# Varying a minibinder against a phosphotyrosine protein phosphatase I domain

The target is a phosphotyrosine protein phosphatase I domain-containing protein from Candidatus Uhrbacteria bacterium.

Target sequence: MHILIFCYHGKNRSRYLAEHLVSLGYSDVAFAGVNDSDHEKIQKEIDKAHVVITVRQNVRDHLHQHYCVDGKRLIELQVDDRPESLFPERGPLSGEAWRAFQREYVYPVLREQMETYLPLE

Starting binder sequence: SAEERAMEAARAEIGAGARAKGEDPEKAFADIVEQLLSYFGDHPLTPEQKRRVVAVFRAELQSYGVRPETIDAFLAVQERLGQ

The two are predicted to dock like this:
């Protein structure tokens, strides 16, 4: 079973969730960004996938705008990784504080939401 | 290209600053790029939100000893790549 996970840039949320699924024993997991300019490459990856996971609604909307996902099982998560979007009173974070925010708030929510769909068939 | 030169200059200057701090130079650069892309492009920022992000990352880049012109060019590239 080929699992393909999208976030916007393909560098944080989708990479982490892919690593998490691999740690749970899923052997064929890839991640990507919906904003990748190589649309043919991304469509080929989608064509191979059985399950497509998006991490937020804007990612899902971009996916549908640019790609064909017919016949795929779509899993839609809703996880934002930006500190000021989750806590408007806070300013932006950088460096280790940003990294700690991902570990403390973002990654646990990704795992929790994903858990409701496990095991994948 | 000018964007490639901006990225290479930022990588070199961040790397030098990271090395002086006892940090991994490649990880420091990759982390900064990842964090900026997280802010730019996943969700549109208001002009005020963008100014706050730019200010935070300018301060961080300055802490690595990155020159002002390198900072300006690098942040401009990151904002464009986030579109």
């Amino acid at each position: 079973m080929h699992i393909l996970i999208f976030c916007y840039h393909g560098k944080n949320r989708s990479r982490y969730l892919a690593e998490h699924l691999v740690s749970l024993g899923y052997s064929d997991v890839a991640f990507a960004g919906v904003n990748d300019s190589d649309h043919e490459k991304i469509q080929k990856e989608i064509d191979k996938a059985h399950v497509v996971i998006t991490v937020r609604q804007n990612v899902r909307d971009h996916l549908h705008q640019h790609y064909c996902v017919d016949g795929k099982r779509l899993i839609e998560l809703q996880v934002d990784d930006r500190p000021e979007s989750l806590f408007p009173e806070r300013g932006p974070l950088s460096g280790e504080a940003w990294r700690a925010f991902q570990r403390e708030y973002v990654y646990p929510v990704l795992r929790e939401q994903m858990e409701t769909y496990l095991p994948l068939e | 290209s000018a964007e490639e030169r901006a990225m290479e200059a930022a990588r070199a200057e961040i790397g030098a600053g990271a090395r002086a701090k006892g940090e991994d130079p490649e990880k420091a650069f990759a982390d900064i790029v990842e964090q900026l892309l997280s802010y730019f492009g996943d969700h549109p920022l208001t002009p005020e939100q963008k100014r706050r992000v730019v200010a935070v990352f300018r301060a961080e880049l300055q802490s690595y000893g990155v020159r002002p012109e390198t900072i300006d060019a690098f942040l401009a590239v990151q904002e464009r790549l986030g579109q």

All structures and binding effects here are computed and would need confirming by experiment.

## The second helix and the loop that follows

For the F40Q variant, predicted affinity declines from that of the starting design. In the binder's loop, F40 hydrogen-bonds to target H9 through its backbone, but with glutamine the complex cannot be modelled reliably. The ring may help shape the loop, though the contacts do not show this.

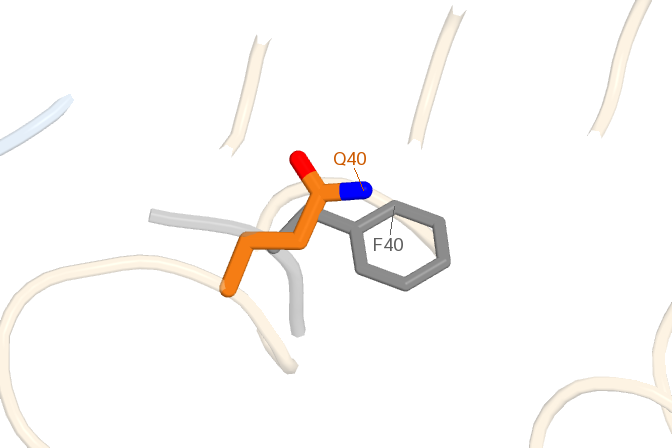
F40Q, with the old side chain gray and the new one orange; target residues, blue in these close-ups, are too distant to appear here. Dashes in these pictures mark polar contacts in a single prediction; the discussion ignores those that don't recur across predictions.

For the binder carrying D42N, association is predicted to be less favorable than for the starting design. D42, in the same loop, forms salt bridges with target R13 and R56 and hydrogen-bonds to target N58. Asparagine yields no dependable placement, suggesting that the negative charge matters despite the target's nearby D80 and D81.

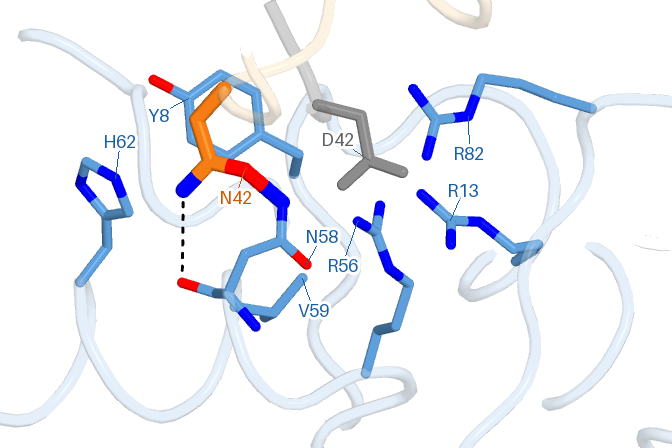
D42N with target Y8, R13, R56, N58 and R82.

Next comes L37F with R52L, and its modelled binding is weaker than the starting design's. L37, in the second helix, rests against target H9 and K11, while R52, in the third, touches target P92. The variant's position is uncertain, and either change could be responsible.

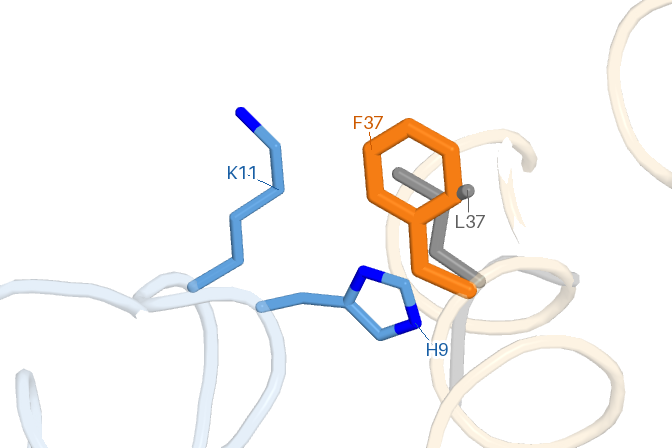
L37F with target H9 and K11.

The E34D and L45E variant seems, in the model, to bind less strongly than the starting design. E34, in the second helix, pairs with target R15 and R99, whereas loop residue L45 only grazes target R82. No clear binding arrangement emerges. Aspartate may be too short for those salt bridges, but its effect cannot be separated from that of L45E.

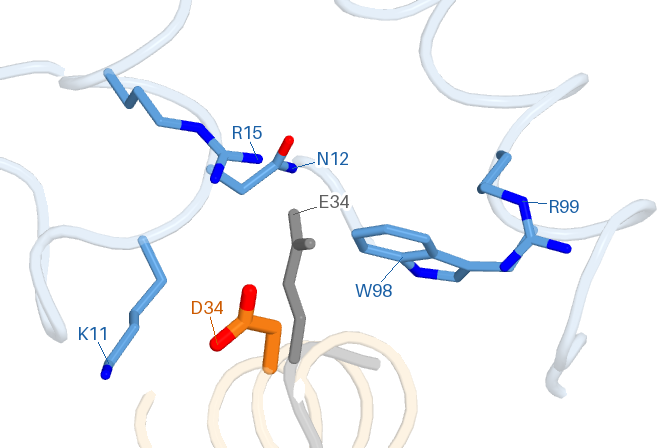
E34D with target K11, N12, R15, W98 and R99.

For the Q35E and H43Y variant, predicted affinity improves. In the second helix, E35 keeps glutamine's hydrogen bond to the backbone of target G95 and adds a salt bridge to target R99. In the loop, Y43 retains histidine's contacts with target R56 and R82 and adds hydrogen bonds to target D80 and S85. Either change could contribute, and both carry forward in the best design so far.

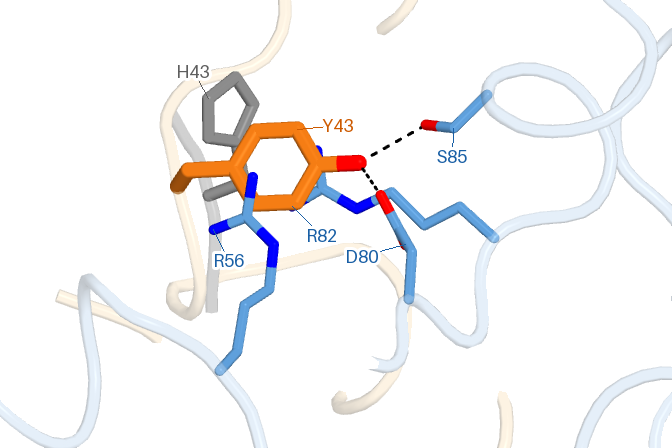
H43Y with target R56, D80, R82 and S85.

With Y43D and L45E, computed association is disfavored relative to the best design so far. D43 gains salt bridges to target R56 and R82, but loses tyrosine's hydrogen bonds and brings negative charge close to target D80. E45 loosens the contact with target R82. New salt bridges evidently do not guarantee a better prediction.

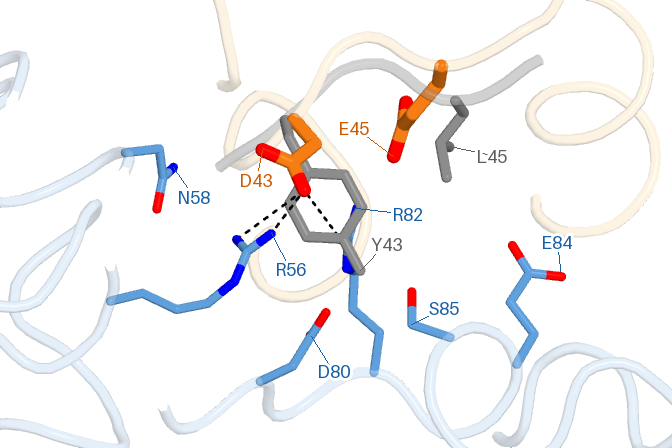
Y43D and L45E with target R56, D80, R82 and S85.

The variant combining Y39W and L45Y has much weaker predicted binding than the best design so far. Y39, ending the second helix, nestles among target R82, P83, P92 and W98 and hydrogen-bonds to the backbone of target L93, while L45 leans on target R82. The model cannot place this variant with confidence. Crowding by either larger side chain is plausible.

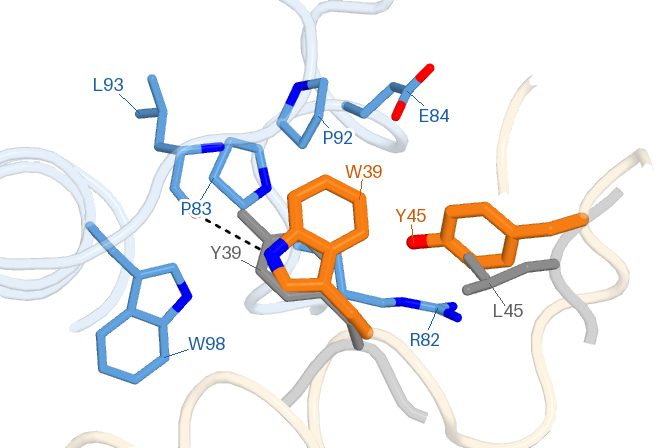
Y39W and L45Y with target R82, P83, P92, L93 and W98.

The E35Y and G41T variant appears to bind far less strongly in the prediction. No reliable complex results. Tyrosine cannot reproduce E35's salt bridge to target R99, and threonine may restrict the loop where G41's backbone hydrogen-bonds to target Y8. Neither explanation is isolated.

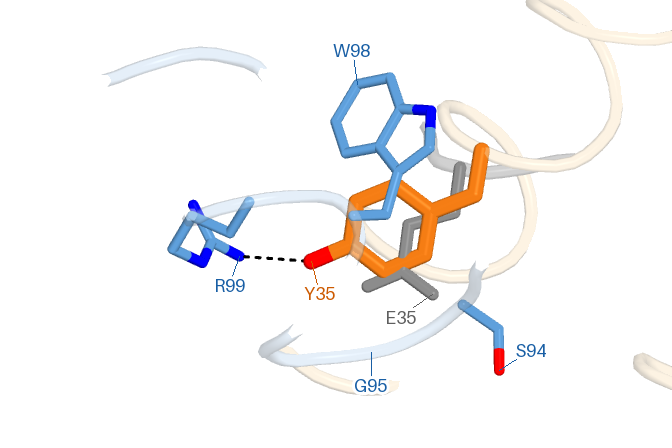
E35Y with target S94, G95, W98 and R99.

For the S38T variant, predicted affinity rises sharply. Like serine, this second-helix threonine hydrogen-bonds to target W98, but it also fits against target D81 and R82 and makes a backbone hydrogen bond to the latter. The added methyl group probably fills space while leaving the hydroxyl available. S38T joins the best design so far.

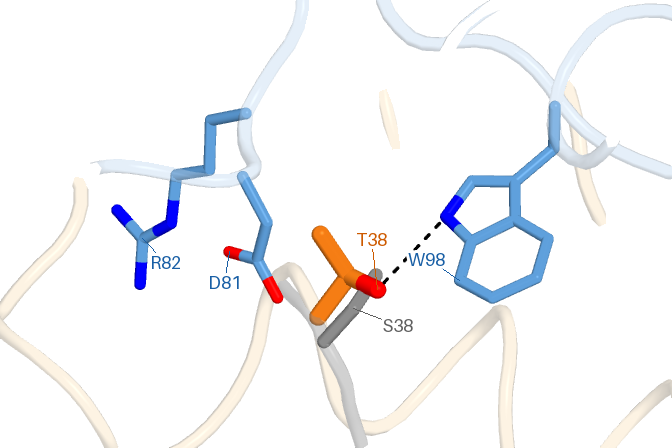
S38T with target D81, R82 and W98.

For the binder carrying E35N, modelled association is less favorable than for the best design so far. Asparagine hydrogen-bonds to target W98, but gives up the salt bridge to target R99 and the contacts with target S94 and G95. This single change suggests that glutamate's reach, charge or both are useful here.

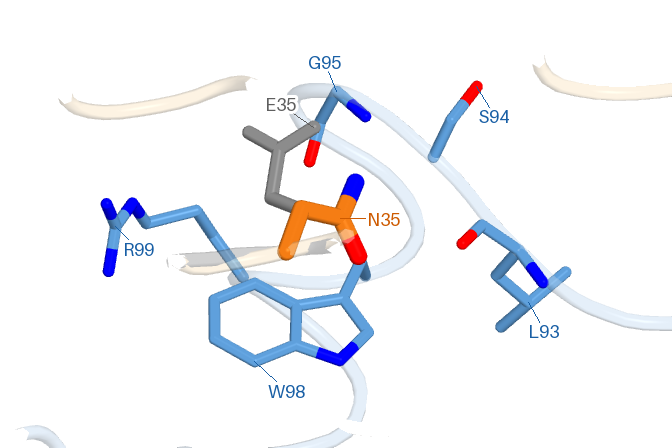
E35N with target S94, G95, W98 and R99.

Turning to T38V, computed binding is much weaker, and the binder's placement becomes uncertain. Valine has nearly threonine's shape but lacks a hydroxyl to hydrogen-bond with target W98. Together, serine, threonine and valine suggest that this position needs the hydroxyl and benefits from a methyl beside it.

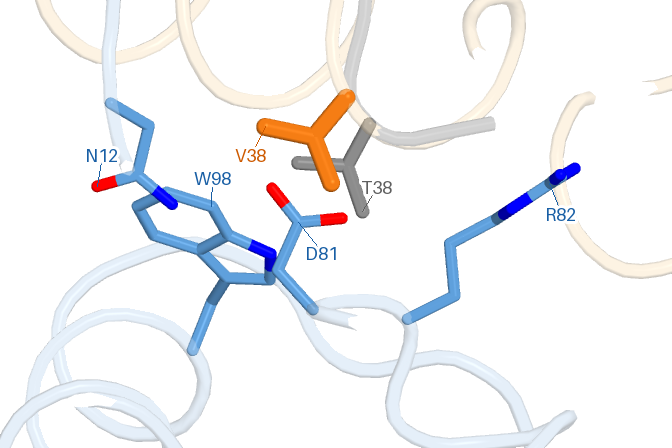
T38V with target N12, D81, R82 and W98.

The L37Q and Y39Q variant looks far weaker in its predicted binding than the best design so far. Flexible, polar side chains replace the leucine against target H9 and K11 and the ring against target R82, P83, E84 and P92. No trustworthy arrangement is found, perhaps because one or both of these snug fits are lost.

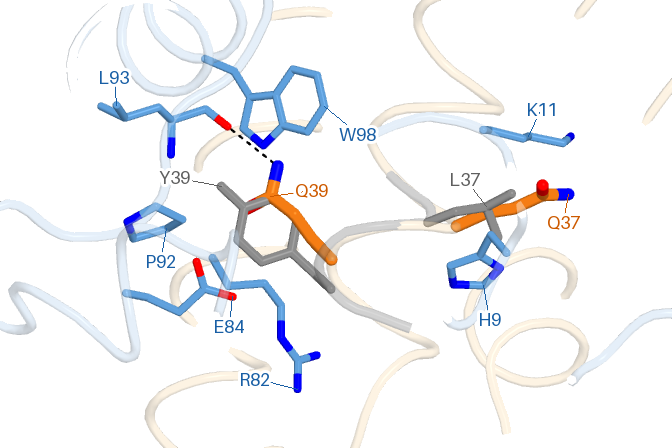
L37Q and Y39Q with target H9, K11, R82, E84, P92, L93 and W98.

For the Y43Q variant, predicted affinity falls. Glutamine keeps the contacts with target R82 but loses those with target R56 and D80, including the hydrogen bond to D80. Considered alongside histidine and aspartate, this suggests that the site suits a long aromatic side chain with a polar tip.

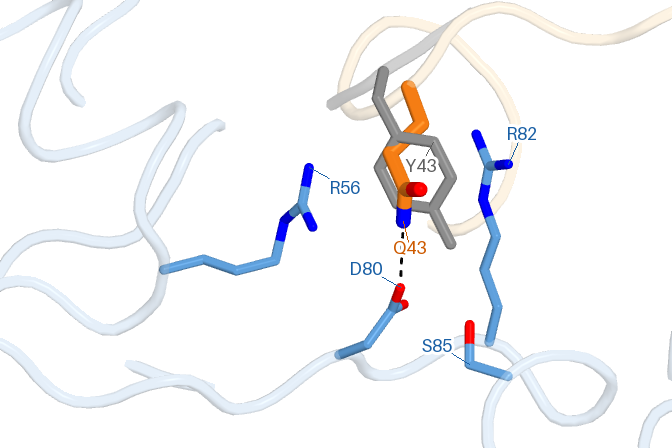
Y43Q with target R56, D80, R82 and S85.

## The third and fourth helices

With R52D and G82S, the model favors association over that of the best design so far. D52 touches target P92 as arginine did, so the contacts do not explain any benefit from reversing the charge. In the fourth helix, S82 makes a backbone hydrogen bond to target N35, which glycine only brushed. Binder G41 also gains a backbone hydrogen bond to target R82. The credit cannot be divided, and both changes carry forward.

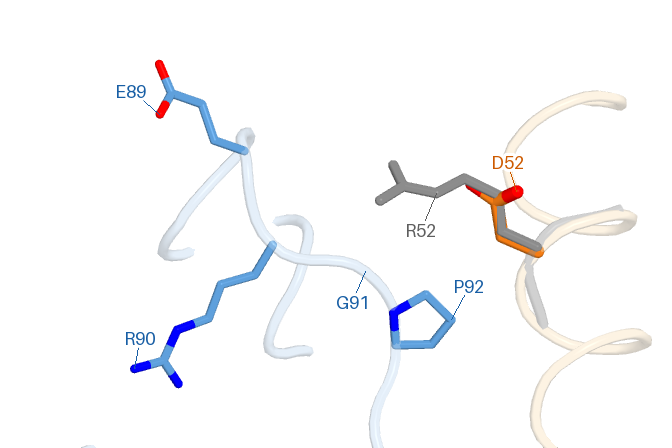
R52D with target E89, R90, G91 and P92.

As for Q78L, its predicted binding is on par with that of the best design so far. Neither side chain at this fourth-helix position touches the target consistently. Contacts gained and lost elsewhere may offset one another, and Q78 stays.

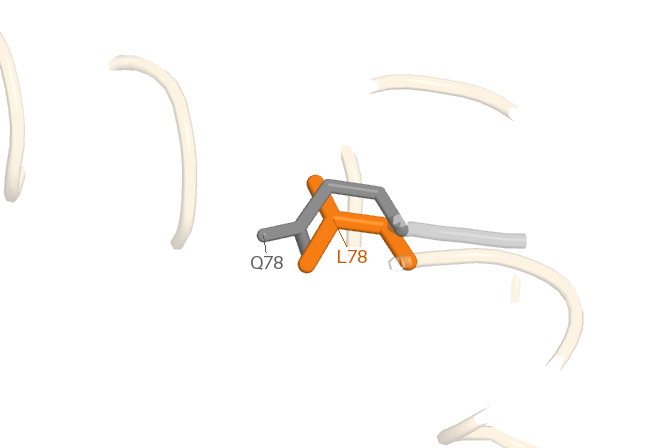
Q78L, with no target residue near enough to be drawn.

The V56T and E60D variant seems, by computation, to bind much less strongly. Both third-helix positions stay engaged: T56 touches target P92 and now L93, and D60 still hydrogen-bonds to target S94. Elsewhere, binder T38 loses its backbone hydrogen bond to target R82 and other second-helix contacts shift. These differences do not clearly explain so large a drop.

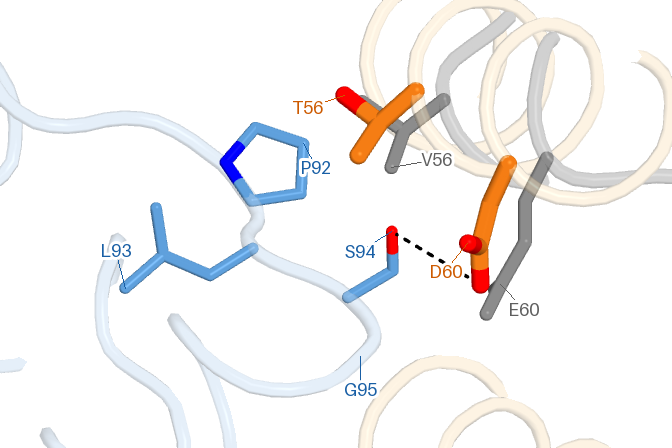
V56T and E60D with target P92, L93, S94 and G95.

## The interface as a whole

The best design overall carries Q35E, S38T, H43Y, R52D and G82S. It is predicted to bind far better than the starting design, with a confidently modelled interface.

Final sequence: SAEERAMEAARAEIGAGARAKGEDPEKAFADIVEELLTYFGDYPLTPEQKRDVVAVFRAELQSYGVRPETIDAFLAVQERLSQ

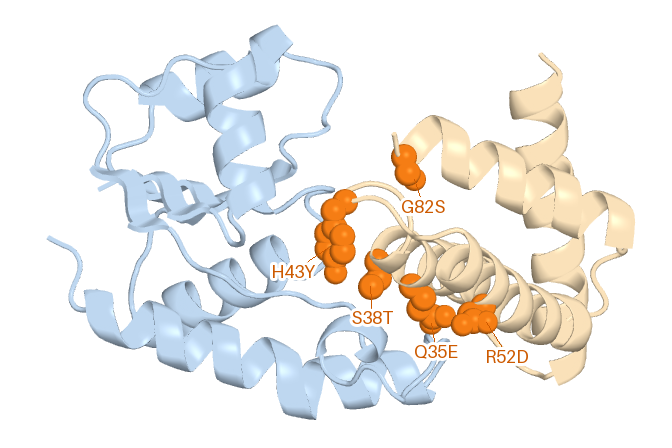
The final complex, with the target pale blue, the binder pale orange and the changed side chains as orange spheres.

The predictions favor an interface built on the binder's second helix and following loop. Single changes support glutamate at 35, pairing with target R99; threonine at 38, hydrogen-bonding to target W98; phenylalanine at 40; aspartate at 42, facing target R13; and tyrosine at 43, lying along target R56 and R82 and reaching D80.

Evidence from paired changes is less specific, but favors keeping binder E34, L37, Y39, G41 and L45, along with V56 and E60 beside the target's P92 to S94 stretch. D52 and S82 are favored as a pair.

The predictions argue against removing the hydroxyl at 38, neutralizing 42, shortening and neutralizing 35, or replacing the rings at 40 and 43 with glutamine. They favor side chains whose shape and polar groups both fit the target, and even a substitution as small as threonine to valine can spoil that fit.